# A nanobody against a LytR/AlgR family response regulator

A lysine stood out on the target, at the start of a short helical turn that offered a charge, a greasy stretch of side chain and exposed backbone close together. The target was a LytR/AlgR family response regulator transcription factor from Cytophagales, and the binder was a nanobody. Every structure and change in binding here was computed, and none was measured.

Target sequence: MQWLQAQSRNEDQRIALSTTQETRFVRTGEIVRCESANNYTTFFLSDGTSLVVSKPIYEYDELLSGYGFLRCHQTHLVNKAFIKSWRKDYGDFLLLADGSQIPISRGKKEAVKKSLHP

Starting nanobody: DVQLQESGGGLVQAGGSLRLSCAASGSLLSFYAVGWWRQAPGKEREFVARIFRNGLIDLADSVKGRFTISIDSAENTLALQMNRLKPEDTAVYYCFAFRGDFYWGQGTQVTVSS

Co-folded model of the target and the binder:
Amino acid sequence: MQWLQAQSRNEDQRIALSTTQETRFVRTGEIVRCESANNYTTFFLSDGTSLVVSKPIYEYDELLSGYGFLRCHQTHLVNKAFIKSWRKDYGDFLLLADGSQIPISRGKKEAVKKSLHP
Amino acid sequence: DVQLQESGGGLVQAGGSLRLSCAASGSLLSFYAVGWWRQAPGKEREFVARIFRNGLIDLADSVKGRFTISIDSAENTLALQMNRLKPEDTAVYYCFAFRGDFYWGQGTQVTVSS
Repeated sequence: MQWLQAQSRNEDQRIALSTTQETRFVRTGEIVRCESANNYTTFFLSDGTSLVVSKPIYEYDELLSGYGFLRCHQTHLVNKAFIKSWRKDYGDFLLLADGSQIPISRGKKEAVKKSLHP
Repeated sequence: DVQLQESGGGLVQAGGSLRLSCAASGSLLSFYAVGWWRQAPGKEREFVARIFRNGLIDLADSVKGRFTISIDSAENTLALQMNRLKPEDTAVYYCFAFRGDFYWGQGTQVTVSS
């Protein structure tokens, strides 16, 4: 079997999100952003709903980075597909398609800039 | 592996219209999002418009009501209809497709004269 490690990053790329009520299988492209609070991570979905899991955000760093997510702040992961602009008027924030404004940590600015430039 | 080619740019008088097209080597519907960003001289690249795979359309506030984005799935082309153009719309317009990261076209120049 000489199948390569070229894992499909296609439409069947789902992750299991276990809430207190159910386990949901969510496509990575449906996740707009993640936000940390204490030991909980909230996943904000493209349909306007959200899911809360009792796992810290750092457990999702490596998993989601392969699907176009950026850890732009210690409490935020952002899906690059949903970025609209980089606001600089009152600090550095990413404006997303859902209207949310997500802070960018000073140490993350260069990585974010590179992500949006060819 | 993904190739994007823009066309339709040019010089137009303020108040005029242009239609940009973007041809893709792979199915545009296979991407999570497709759309346009633009870059004016001396400025950072800025978002213009996109269509998500679920059909949701998102436009920058500065172009709402003037620009329309669409996909022709039969021709596998992405279009940006730009009406009531203003000098501040002058920029290189880049087609993009997103799947895990951005794939960019080469860009097409749009110049709006007063």

Numbering runs sequentially along each chain, with no antibody scheme. That lysine was the target's K80, and the binder's CDR3 gathered around it. CDR2 lay against the target's A81 through K84, while CDR1 reached its G29. A script chose the substitutions, always applying them to the best design so far.

## The loops around the target's K80

The first mutant made Y32->A, F98->R and G100->P in the binder. Y32 had rested on the target's G29 and F98 on its K80 and A81, while G100 had hydrogen-bonded to G68, backbone to backbone. Carrying these substitutions, the binder was predicted to bind far worse than the starting design. No reliable pose emerged. Arginine may have repelled K80, and proline lacks a backbone NH, but neither could be singled out.

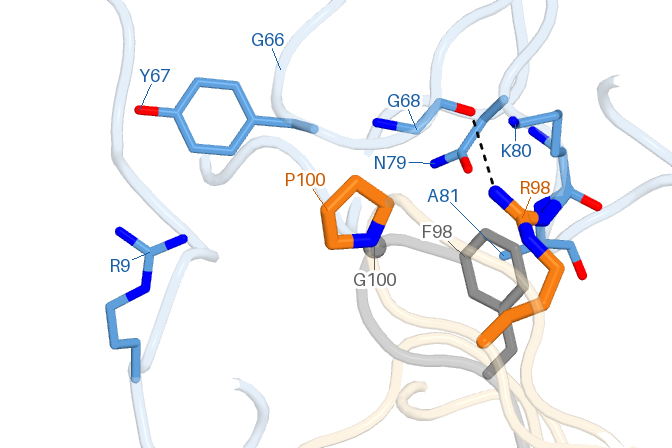
F98->R and G100->P near the target's G68, K80 and A81, with old side chains gray, new ones orange and target residues blue. In every panel, a dashed line is a polar contact in that particular model; some don't hold up in repeat predictions, and the text doesn't count them.

Next came Y32->F, R53->W and F102->V. Y32 had lain on the target's G29, R53 had grazed E11, and F102 had leaned on K80 and L116. Predicted affinity fell sharply, and the model could not place the binder with confidence. Valine was perhaps too short to replace the ring at 102.

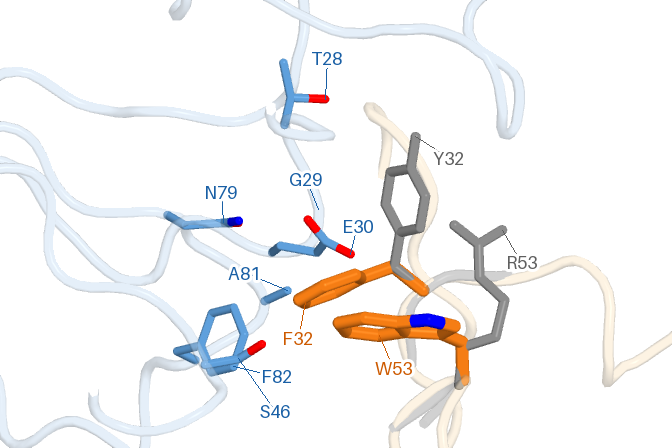
Y32->F and R53->W, laid onto the earlier pose, near the target's G29, S46 and A81.

F52->I, R53->N and F102->N altered the ring on the target's F82 and A97, the arginine brushing E11, and the ring on K80 and L116. All told, this mutant was expected to bind far more weakly. Its position was uncertain, plausibly because two broad nonpolar surfaces had gone at once.

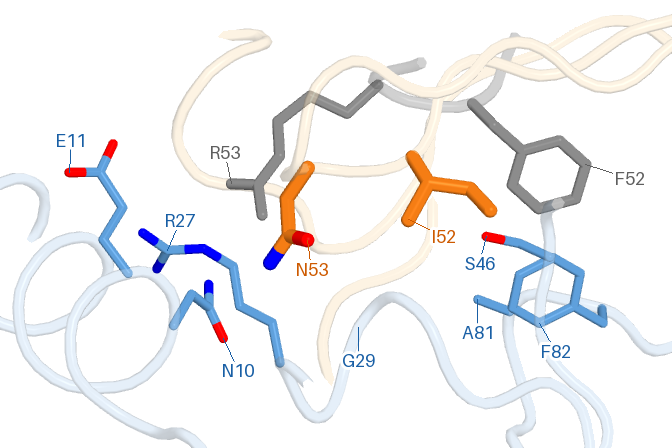
F52->I and R53->N beside the target's E11, A81 and F82.

G100->N, D101->E and F102->D rewrote a stretch of CDR3 that had supplied the backbone bond to the target's G68, a salt bridge to K80 and packing on K80 and L116. Modelled binding dropped steeply, with no dependable pose. Extra negative charge near a lysine was not enough, perhaps because the loop's shape and nonpolar contact mattered too.

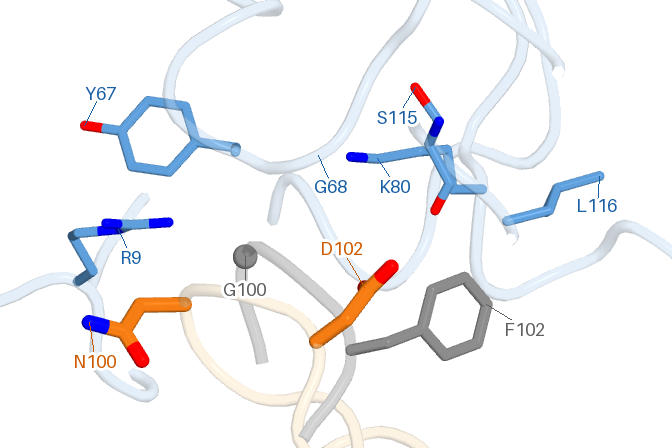
F102->D and G100->N, laid onto the earlier pose, near the target's G68, K80 and L116.

Another mutant combined D58->Q, R99->W and G100->K. D58 had paired with the target's K84, R99 had just reached R9, and G100 had bonded to G68. Together the substitutions greatly weakened predicted binding and left the docking unresolved. Glutamine gave up a salt bridge, and lysine may have crowded the close approach that glycine allowed.

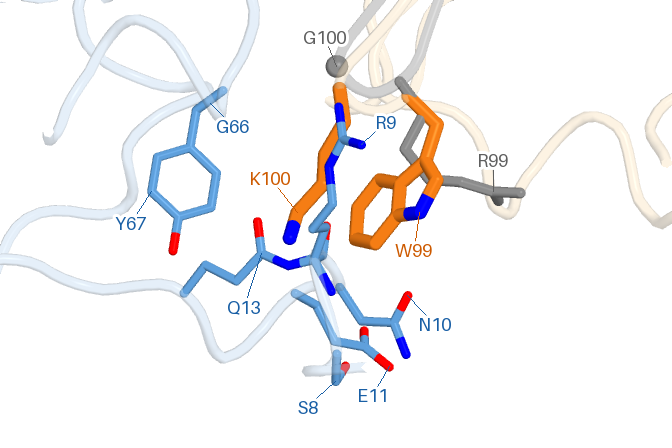
G100->K and R99->W, laid onto the earlier pose, near the target's R9, N10 and Y67.

## The helical turn and neighboring G29

The binder's R50 had hydrogen-bonded to the backbone of the target's A81, F82 and I83, and had lain against F82. R50->M came with R53->N, at the light contact with E11, and F98->H, over K80 and A81. Carrying these, the binder was predicted to fare far worse than the best design so far. No convincing pose was found. Methionine has nearly arginine's length but none of its side-chain hydrogen-bond donors, a likely cost.

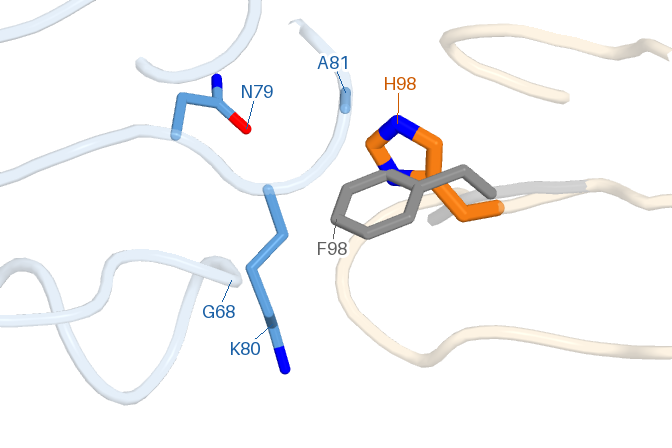
F98->H, laid onto the earlier pose, near the target's G68, K80 and A81.

Y32->W and F98->W enlarged the rings on the target's G29 and on K80 and A81, while R99->G removed a side chain skimming R9. Predicted affinity went far down, and the complex had no trustworthy arrangement. The tryptophans may have been too bulky, or glycine may have loosened CDR3.

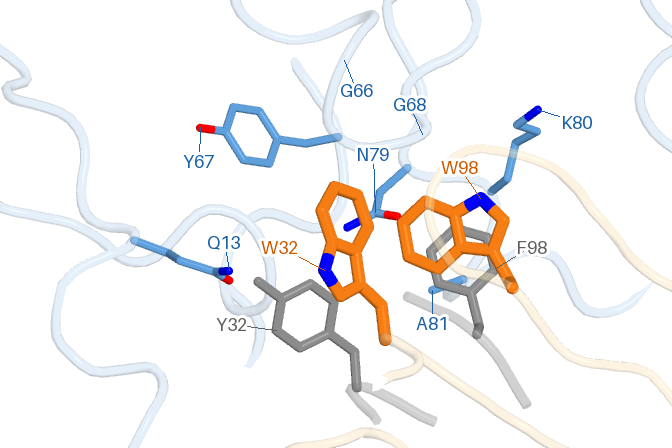
F98->W and Y32->W near the target's G68, N79, K80 and A81.

Then came F31->W, Y32->L and L56->K. Of the old residues, only Y32 had touched the target steadily, at G29. All told, this mutant was expected to bind far more strongly, and it became the best design so far. L32 reached the target's A81 as well as G29, whereas W31 made no lasting contact and K56 only brushed S46. Leucine was the likeliest contributor, since a compact nonpolar side chain could nestle against such small residues, though it was not tested alone.

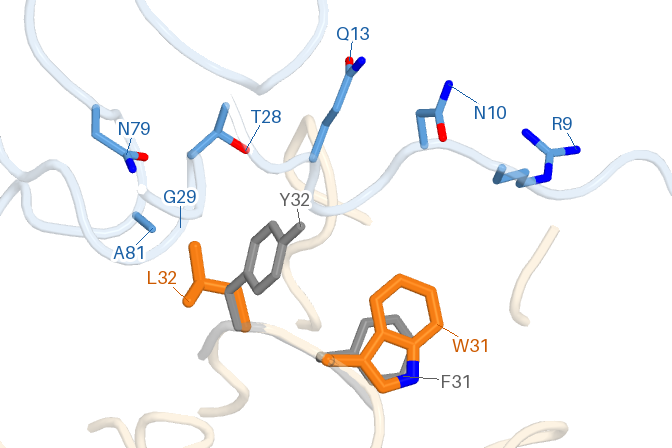
Y32->L and F31->W near the target's T28, G29 and A81.

On that new background, F52->V, K56->L and F98->N changed residues touching, respectively, the target's F82, the edge of S46, and G68, K80 and A81. Modelled binding fell a long way, and no firm pose remained. Losing both rings probably left the helical turn poorly covered.

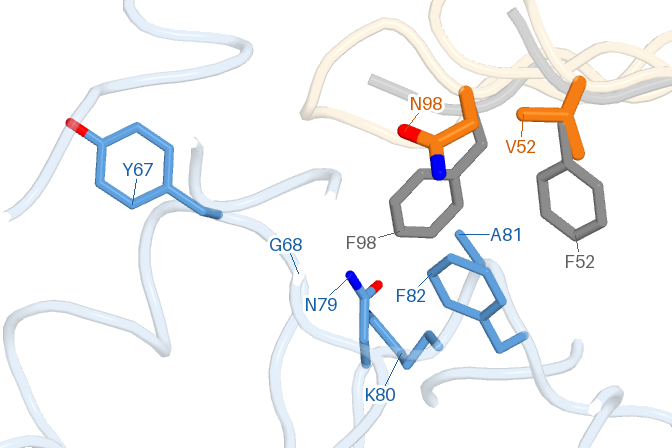
F98->N and F52->V, laid onto the earlier pose, near the target's K80, A81 and F82.

## The acidic loop and the flanks of the turn

In the best design so far, the binder's R53 formed a salt bridge with the target's D12, R99 lay against E11, and D101 paired with K80. The next mutant made R53->Y, R99->H and D101->K. These substitutions weakened predicted binding severely, leaving the binder without a credible placement. Electrostatics offered a reading: positive charge had left an acidic loop and appeared beside a lysine.

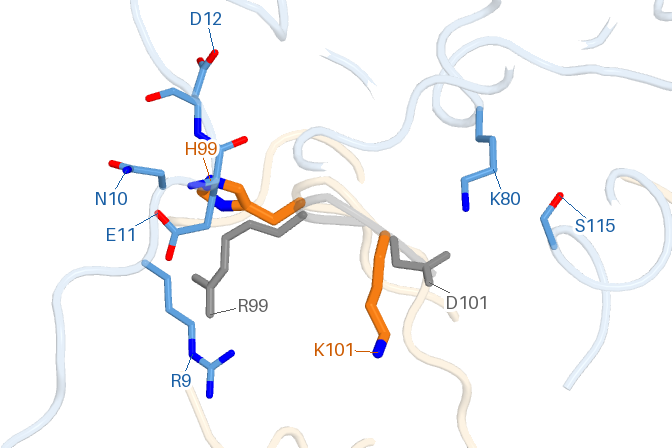
R99->H and D101->K, laid onto the earlier pose, near the target's E11, D12 and K80.

L32->R, F52->L and F102->I replaced the side chains on the target's G29 and A81, on F82, and on K80 and L116. Carrying them, the binder was predicted to bind far worse than the best design so far. Its pose was in doubt. Arginine may have been hard to bury at 32, and the aliphatic replacements lacked the flat faces of the rings.

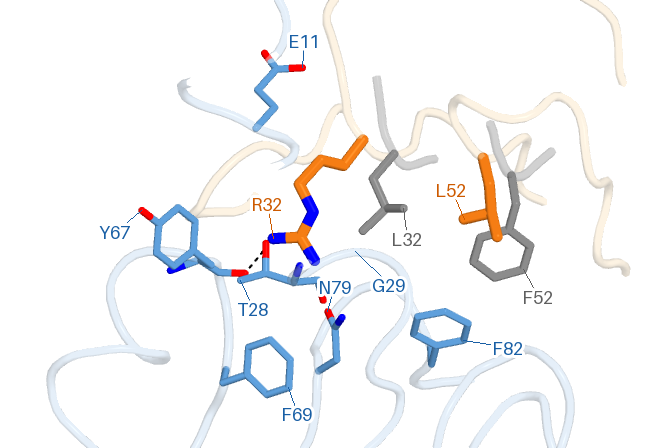
L32->R and F52->L near the target's G29, N79 and F82.

W31->F and K56->L restored two starting residues, where tryptophan had made no stable contact and lysine had grazed the target's S46. With them came F102->Y, at the ring on K80 and L116. Predicted affinity went up, making this the best design so far. Y102 no longer packed on L116, but it stayed against K80 and hydrogen-bonded to that residue's backbone. Elsewhere, the binder's F52 regained the target's A97, and G100 added a backbone bond to N10. The new hydroxyl was a plausible cause, though the reversions could have contributed. Evidently W31 and K56 were dispensable here.

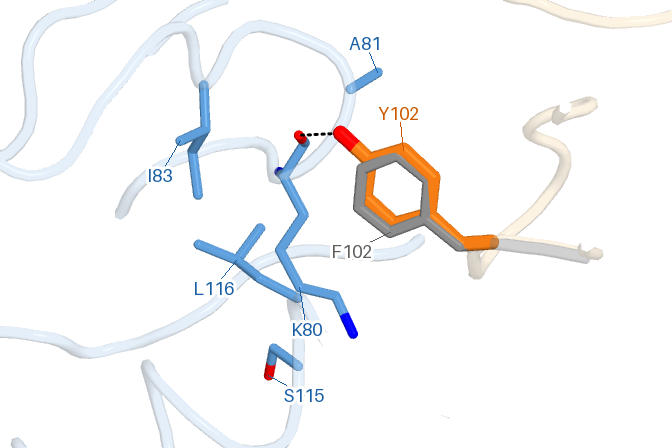
F102->Y beside the target's K80, A81 and L116.

R50->K, D58->G and R99->K followed, affecting the bonds to the backbone of the target's A81 through I83, the salt bridge to K84, and the contact with E11. All told, the mutant was expected to bind far more weakly, and it could not be docked reliably. Lysine kept the charge at 50 but probably could not span the backbone as arginine's broad tip did, while glycine offered K84 no charge.

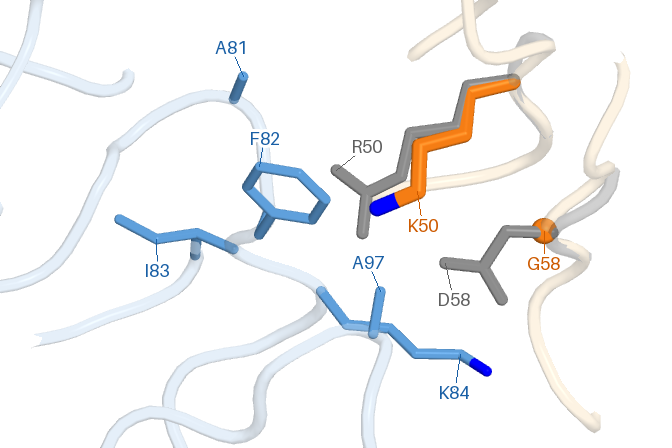
R50->K and D58->G, laid onto the earlier pose, near the target's A81, F82, I83 and K84.

Next were F52->Y, D101->R and Y102->F. F52 had rested on the target's F82 and A97, D101 had paired with K80, and Y102 had bonded to K80's backbone. Modelled binding declined steeply, although the contacts could still be read. Y52 kept F82 and hydrogen-bonded to the backbone of A81, but lost A97. R101 found no steady partner, F102 returned to packing on K80 and L116, and G100 lost its bond to N10. Giving up both polar links to K80 likely outweighed the new bond.

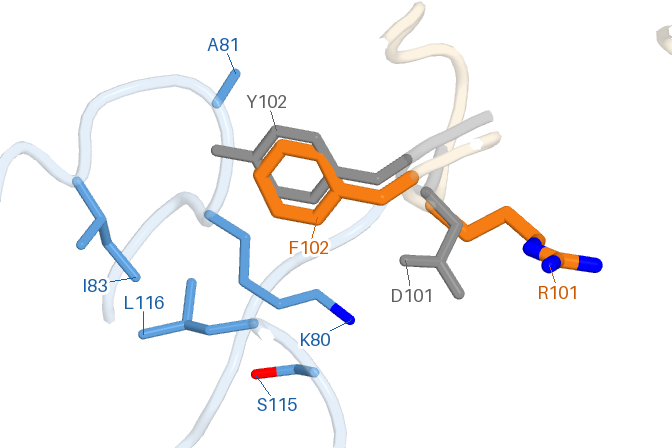
Y102->F and D101->R around the target's K80, S115 and L116.

## The surface from G29 to K84

R50->Q, F52->V and L59->N changed the arginine along the target's A81 through I83, the ring on F82 and A97, and a residue whose backbone bonded to K84. The set greatly weakened predicted binding, and no pose was well supported. Glutamine and valine were both shorter than what they replaced, so CDR2 may have lost its reach to the turn.

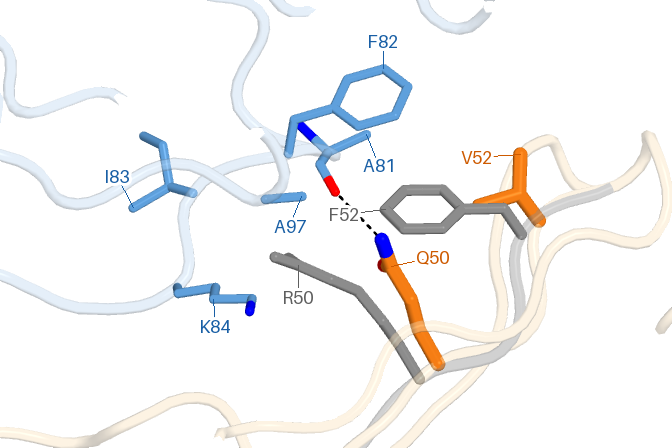
R50->Q and F52->V near the target's F82, I83 and A97.

L32->R, F98->W and R99->G altered the contacts with the target's G29 and A81, with G68, K80 and A81, and with E11. Carrying these, the binder was predicted to bind far worse than the best design so far, again without a secure pose. Each substitution had appeared in an earlier weakened mutant, so the blame could not be apportioned.

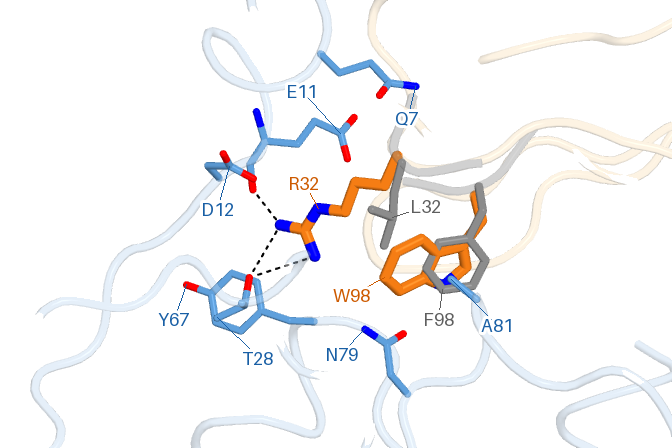
L32->R and F98->W near the target's T28, Y67, N79 and A81.

F52->L, N54->S and R99->K modified residues that had packed on the target's F82 and A97, brushed S46, and rested on E11. Predicted affinity went down, though less drastically. L52 held F82 but lost A97, S54 had no regular contact, and K99 lay against N10 and E11. The binder's W104 gained the target's L116, while G100 lost its backbone bond to N10. The smaller footprint at 52 and that missing bond may have explained the decline.

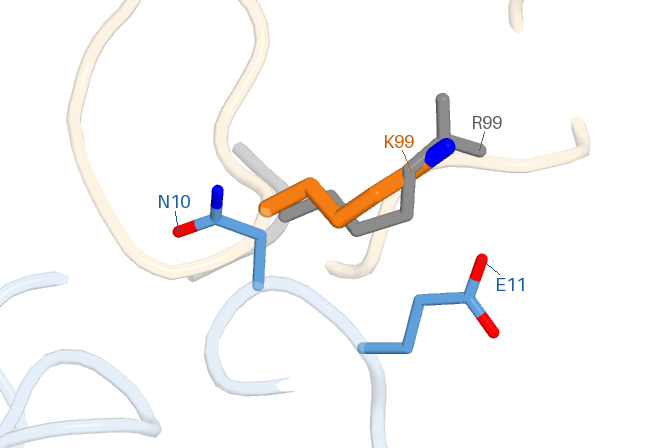
R99->K beside the target's N10 and E11.

## The interface as a whole

The best design overall differed from the start only by Y32->L and F102->Y. It was predicted to bind far better, with a confidently modelled interface.

Final nanobody: DVQLQESGGGLVQAGGSLRLSCAASGSLLSFLAVGWWRQAPGKEREFVARIFRNGLIDLADSVKGRFTISIDSAENTLALQMNRLKPEDTAVYYCFAFRGDYYWGQGTQVTVSS

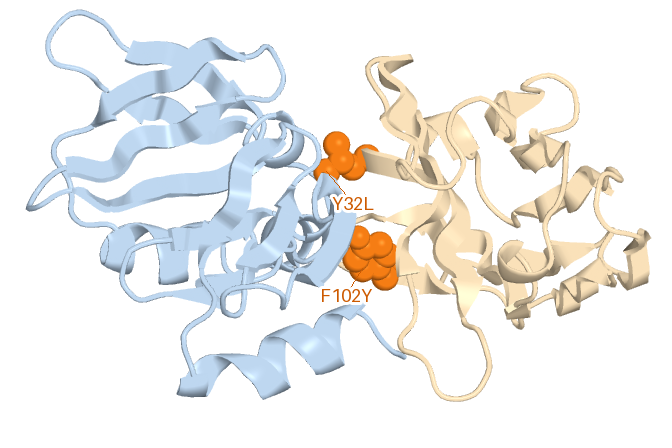
The whole final complex, with the target pale blue, the binder pale orange and side chains that differ from the start as orange spheres.

Because substitutions always came in groups, preferences at single positions remained inferences. The predictions favored surrounding the target's K80 with an acid at binder position 101, phenylalanine at 98, and a tyrosine at 102 that could bond to its backbone. They favored compact, nonpolar leucine at 32 against the target's G29 and A81, arginine at 50 along the backbone of A81 through I83, and phenylalanine at 52 over F82 and A97.

Around that center, the favored design kept G100 for backbone bonds to the target's G68 and N10, D58 opposite K84, and arginines at 53 and 99 facing D12 and E11. Its framework residues E44, F47, R45 and W104 met the target's K88, K84 and P118, but were never varied.

The predictions argued against positive charge at 98 or 101 beside the target's K80, against swapping the rings at 52, 98 and 102 for smaller side chains, against extra bulk at 32, 98 or 100, and against replacing R50, even with lysine.